Client: A methionine on a strand of my target, a thioesterase domain-containing protein from Actinomycetota, meets both a strand and a helix of my minibinder.

The target is: MMGNGFGTGFEKTVGMDFPEMTADRTVVTCEITPDLLQAYGIVHGGVYCSLVETAASIGAAVWYGDRGNVVGVANHTNFLRAIGSGTVTATATPIHRGRTQQLWLVTVTDDAGRDIARGEVRLTNLPAGDGGPQGGDGQAPAPEQTGSA

The starting binder is: SRAPRPGEKLSPDLRFTVSVVGETLTVEAFDENGDLLVRLTFKSPGKMDPGEMMALYKEIRRRLREAFKGKRPTLEELDRESRRIAREVIKEFQ

Structure prediction before any mutation:
């Protein structure tokens, strides 16, 4: 999600909306359409993995701010309840935000507030000026951007 | 650390964050200790895809960094100029 190349068509394809994007809390919602269902008529678990990853990545990037970029390195998502319709809400809150890594908790709930899925995402902070893709991030007017991550 | 007095020049090491809750976009400025200096609220530019939203956040932060680079504003100057810049960028993103 975060960094250059994020914000393409994937979140739009899944149908994600972003009612809250803050450093301490990120909320992503998704209306369940037939295209998100697996063969037995319940939401495909991959949808929850993507919601968990996206919500955590946004929160981490907002918190890290202009210090650089943040990249996900692990996603562990547990599926707790099967549903086939309605709207799900992924809410990301921080567990740990350190110099080099972040850990975020994401809880996915349904319209009734029941827990549908729960995950944790570990992310790595990539400071500006460490050779990441950082063009206009406040470095001196050196020639080209630094190398890619 | 203590709150700045009226008219006091701030440290040049400012940090800015941008966030959205519902229809409200919030810009905050912090000093080098992480203490909040100003909090500004605006009407969000409406529905945008995640990439457009993050681009808006980056552009607001970028212009704020440029505006205050190497400067020591007062709180009033920080509030006024940050508000002007954020409004301008928000308008550009619709």
């Amino acid at each position: 999600m975060m960094g250059n190349g994020f914000g393409t068509g994937f979140e739009k394809t899944v149908g994600m909306d972003f009612p809250e994007m803050t450093a301490d809390r990120t909320v992503v919602t998704c209306e369940i359409t037939p295209d998100l269902l697996q063969a037995y008529g319940i939401v495909h678990g991959g949808v929850y993995c993507s919601l968990v990853e996206t919500a955590a990545s946004i929160g981490a990037a907002v918190w890290y701010g202009d210090r650089g970029n943040v990249v996900g390195v692990a996603n562990h998502t547990n599926f707790l309840r099967a549903i086939g319709s309605g709207t799900v809400t992924a809410t990301a809150t921080p567990i740990h935000r350190g110099r080099t890594q972040q850990l975020w908790l994401v809880t996915v709930t349904d319209d009734a507030g029941r827990d549908i899925a729960r995950g944790e995402v570990r992310l790595t902070n990539l400071p500006a000026g460490d050779g990441g893709p950082q063009g206009g991030d406040g470095q001196a007017p050196a020639p080209e951007q630094t190398g890619s991550a | 650390s203590r709150a700045p007095r009226p008219g006091e020049k701030l440290s040049p090491d400012l940090r800015f964050t941008v966030s959205v809750v519902g229809e409200t976009l919030t810009v905050e400025a912090f000093d080098e200790n992480g203490d909040l200096l100003v909090r500004l609220t605006f009407k969000s530019p409406g529905k945008m895809d995640p990439g457009e939203m993050m681009a808006l956040y980056k552009e607001i932060r970028r212009r704020l960094r440029e505006a205050f680079k190497g400067k020591r504003p007062t709180l009033e100057e920080l509030d006024r100029e940050s508000r002007r810049i954020a409004r301008e960028v928000i308008k550009e993103f619709q």

Consultant: That is target M21, which pairs backbones with binder V20 and touches binder M53, M54 and Y57. All structures and binding outcomes here are computational estimates, not measurements.

Client: Binder loop residue D49 grazes target G7, and helix residue G51 grazes F6 and G7. Is D49T/G51L a poorer binder than the start?

Consultant: No, it is predicted to be equivalent, so the start remains the running best. T49 brushes target F18, and L51 finds no steady partner. The binder shifts, gaining packing on target I58 and A61 but losing Y57's hydrogen bond, perhaps an even trade.

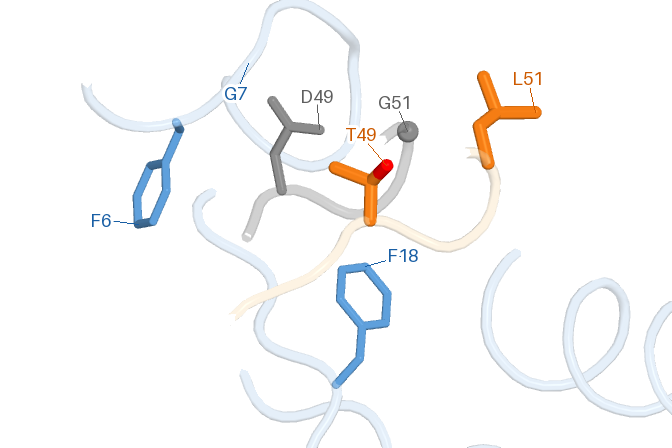
D49T/G51L near target F6, G7 and F18, with old side chains gray, new ones orange and target residues blue. In every panel, a dashed line is a polar contact in that particular model; only those that persist from model to model count as bonds in the text.

Client: Binder strand residue S19 rests on target T22, helix residue P50 on G7 and F18, and G51 grazes F6 and G7. Would binding be better or worse after S19I/P50V/G51Q?

Consultant: Worse, the prediction suggests. No reliable bound arrangement emerges, so contacts cannot show which replacement is responsible.

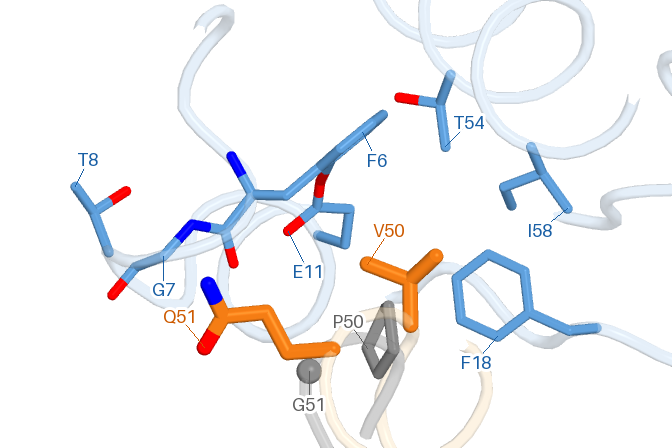
P50V/G51Q near target F6, G7, F18 and I58.

Client: Binder G22, in a loop, makes a backbone hydrogen bond with target P19. Does G22Y hold onto the target as well as before?

Consultant: Yes, and even better as modelled, making it the running best. Y22 keeps the bond and lies against P19, plausibly helping because aromatic rings pack well on proline. The binder also shifts, bringing its P50 onto target F6 and I58 and its M54 onto A61.

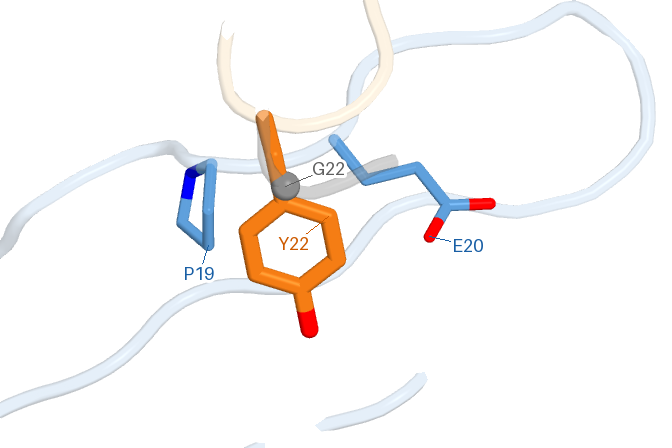
G22Y beside target P19 and E20.

Client: Binder P50 now touches target F6, G7, F18, M21 and I58. Would P50L bind any differently from the running best?

Consultant: Yes, more weakly, by prediction. Leucine reaches target E11 but leaves G7 and M21. The accompanying shift may be the cost: binder K47 and R61 lose salt bridges to target D17 and D66, and binder Y57 loses its hydrogen bond.

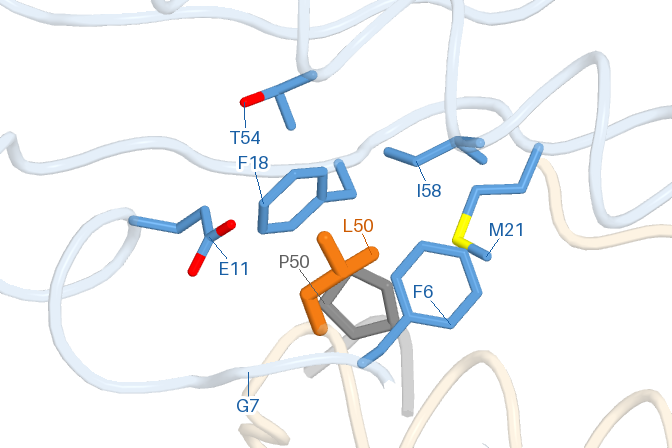
P50L among target F6, G7, E11, F18, M21 and I58.

Client: Binder Y22 lies on target P19, P50 sits in that largely nonpolar patch, and helix residue R61 pairs with target D66. Is Y22G/P50L/R61L worth synthesizing for tighter binding?

Consultant: Probably not; computed binding looks unchanged. G22 keeps only the backbone bond, L50 touches target E11, F18 and I58, and L61 rests on G65 and D66. Since G22 and L50 each fare worse separately, L61 may be compensating.

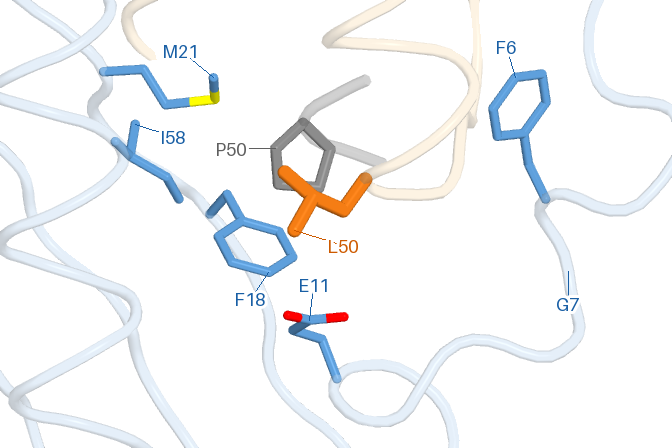
P50L, from Y22G/P50L/R61L, near target E11, F18 and I58.

Client: One helical turn from P50 and its patch, binder M54 touches target M21, A61 and V62. Is binding better with P50M/M54V?

Consultant: No, it is predicted to be far worse. Without a dependable model of the complex, neither replacement can be singled out.

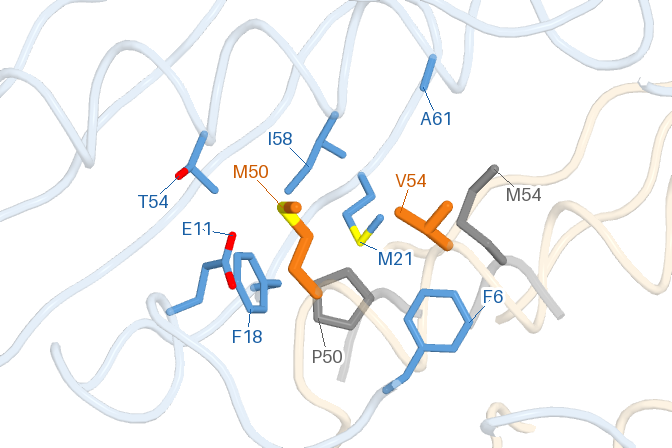
P50M/M54V near target F6, F18, M21, I58 and A61.

Client: Binder Y57, on the helix, touches target V62 and hydrogen-bonds to the M21 backbone, while P50 occupies its patch. Is P50L/Y57R a poorer binder than the running best?

Consultant: Yes, it is expected to be poorer. L50 again meets target E11, F18 and I58, and R57 touches V62 without the hydrogen bond. P50L alone also loses, so arginine's share is unclear.

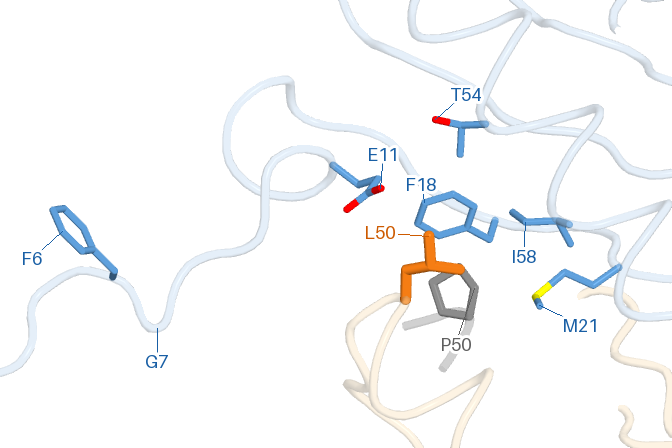
P50L, from P50L/Y57R, near target E11, F18 and I58.

Client: Binder Y57 bonds to target M21, and R61 to target D66. Would binding be better or worse after Y57F/R61L?

Consultant: Better, as computed, and this becomes the running best. F57 packs against target M21 and V62, and L61 against G65 and D66. Binder K58 joins that loop too, bonding to the backbone of target G68. Nonpolar packing may outweigh the lost polar bonds, which compete with water, but this step isolates neither replacement.

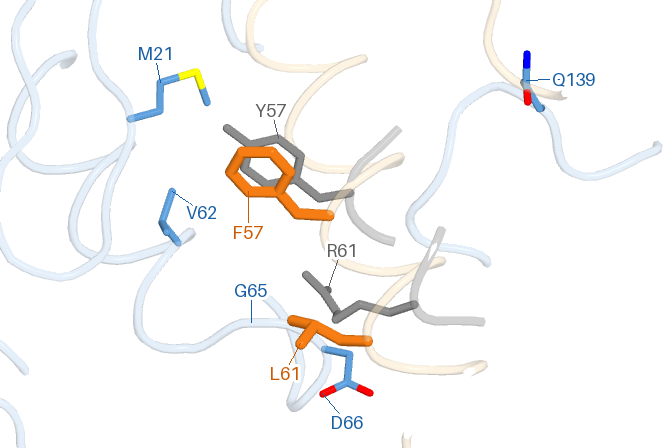
Y57F/R61L near target M21, V62, G65 and D66.

Client: Binder M54 lies against target M21, A61 and V62. Does M54I hold on as well?

Consultant: Yes, and better still in the prediction, so it is the new running best. I54 gives up target V62, keeps M21 and A61, and adds F6 and I58. Its compact, branched shape probably fits this hydrophobic patch well alongside binder P50.

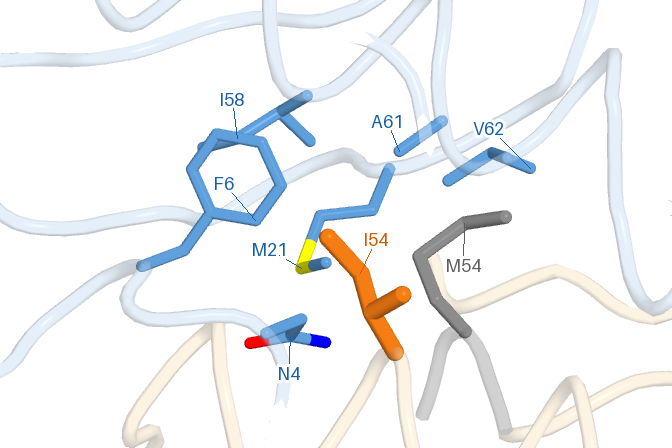
M54I among target F6, M21, I58, A61 and V62.

Client: Binder G51 now shares a backbone hydrogen bond with target F6. Would G51A bind any differently?

Consultant: No, essentially no differently as modelled, so glycine stays. Alanine packs against F6 in place of the bond, apparently for no net gain.

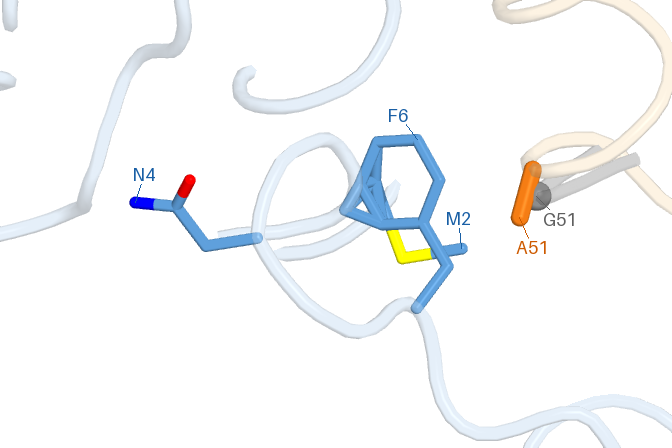
G51A near target M2, N4 and F6.

Client: Binder strand residue V20 pairs backbones with target M21, and F57 rests on target V62. Is V20I/F57Y worth making for tighter binding?

Consultant: No, it is predicted to bind far worse. I20 keeps the pairing, Y57 bonds to the backbone of target V62, and binder P50 slips off M21. Accommodating the hydroxyl may displace the helix, though I20 could also contribute.

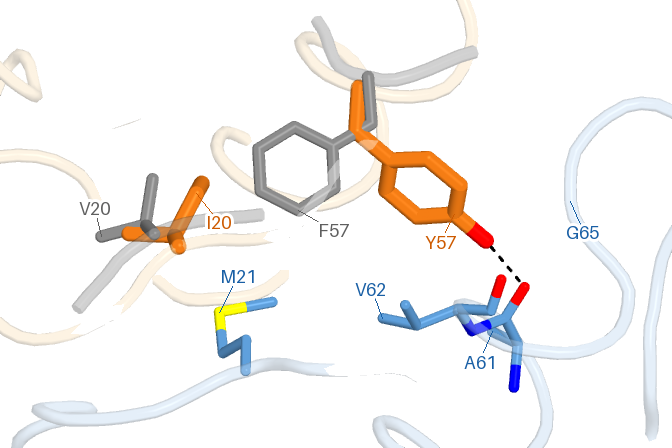
V20I/F57Y near target M21, A61, V62 and G65.

Client: Binder V20 has that backbone pairing, and I54 touches target F6, M21, I58 and A61. Is binding better with V20M/I54M?

Consultant: No, computed binding is worse. M20 keeps the pairing and adds packing on target P19 and M21, while M54 trades target I58 for V62. These contacts do not clearly explain the decline.

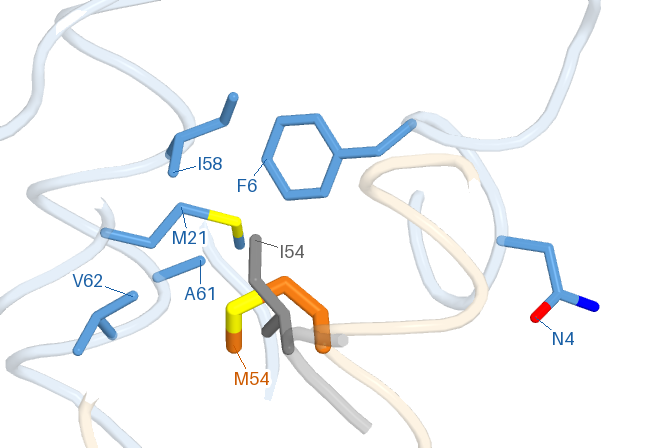
I54M, from V20M/I54M, near target F6, M21, I58 and V62.

Client: Binder F57 leans on target V62. Is F57W a poorer binder than the running best?

Consultant: Yes, far poorer by prediction. W57 reaches target M21, A61 and V62, but binder P50 loses target F6, M21 and I58. The larger ring probably levers that part of the helix away.

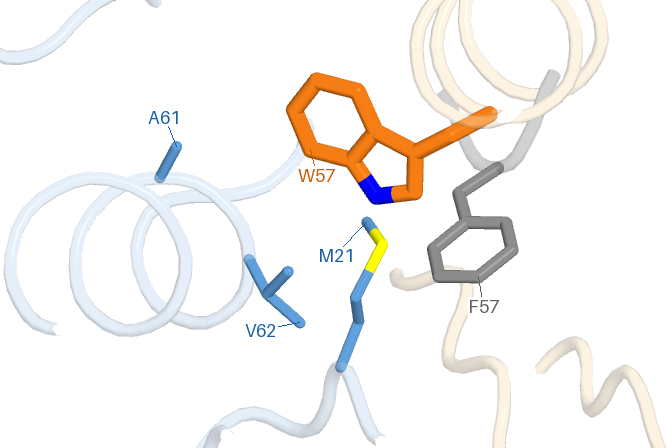
F57W beside target M21, A61 and V62.

Client: Binder V20 pairs with target M21, while P50 and I54 share target F6, M21 and I58. Would binding be better or worse after V20M/P50L/I54M?

Consultant: Better, in the prediction, giving a new running best. M20 keeps the pairing, L50 touches target E11, F18 and I58, and M54 only skims M21 and A61. The binder shifts, and its F16 gains a backbone hydrogen bond with target D66. As V20M/I54M alone loses, P50L makes the difference here despite hurting earlier. Its value seems to depend on how the surrounding residues let the binder settle.

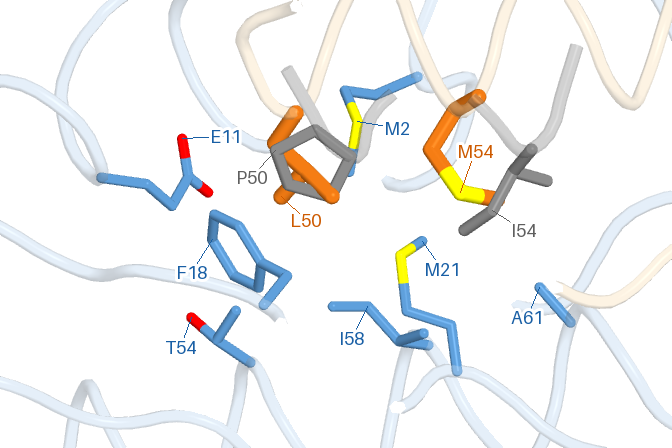
P50L/I54M, from V20M/P50L/I54M, near target E11, F18, M21, I58 and A61.

Client: Binder strand residue V18 grazes target V62. On the helix, L61 touches target G65, D66 and P133, while R65 forms a salt bridge with target D66, bonds to the D66 and G129 backbones, and touches G132. Does V18Y/L61F/R65N hold on as well?

Consultant: No, it is expected to hold far less well. Y18 packs against target V62, but F61 loses P133, N65 makes only a hydrogen bond to D66, and binder F57 leaves M21 and V62. Short, neutral asparagine probably cannot replace arginine, and Y18 may crowd F57, but their effects are not separated.

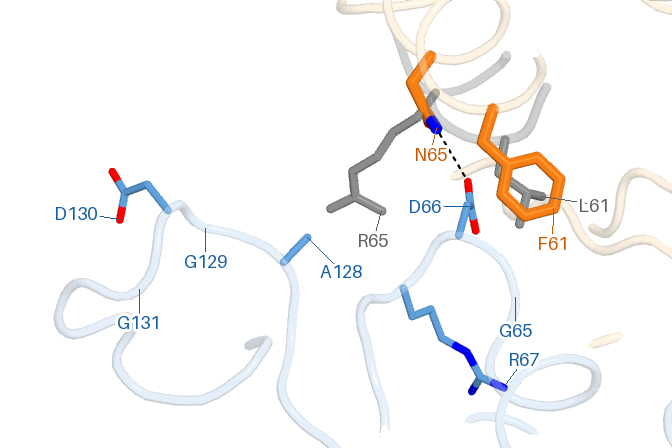
L61F/R65N near target G65, D66, G129 and D130.

Client: Which design ranks highest, and what does this target want?

Consultant: V20M/G22Y/P50L/Y57F/R61L, which has a confidently modelled interface and is predicted to bind far better than the start.

Its sequence is: SRAPRPGEKLSPDLRFTVSMVYETLTVEAFDENGDLLVRLTFKSPGKMDLGEMMALFKEILRRLREAFKGKRPTLEELDRESRRIAREVIKEFQ

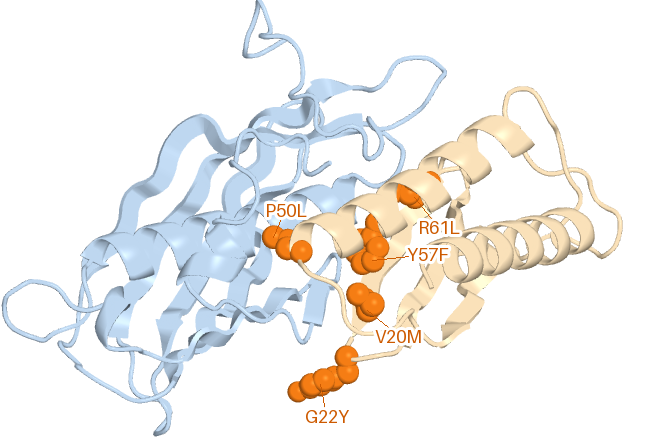
The final complex, with the target pale blue, the binder pale orange and side chains differing from the start as orange spheres.

Consultant: The predictions favor backbone pairing from binder positions 20 and 22 to target M21 and P19, with tyrosine at 22 covering the proline. Along the binder helix they favor nonpolar side chains: L50 against target F18 and I58, M53 against F18 and M21, F57 against M21 and V62, and L61 against G65 and D66. Polar contacts complete the best design, with binder R65 and the F16 backbone holding target D66, and binder K69 pairing with target D130.

They also favor choosing binder positions 20, 50 and 54 together: isoleucine suits 54 alongside V20 and P50, whereas M20 with M54 does better with L50. They disfavor tryptophan at 57. Valine at 54, I20 with Y57, and the loss of R65 also merit caution, although each is judged only among other replacements.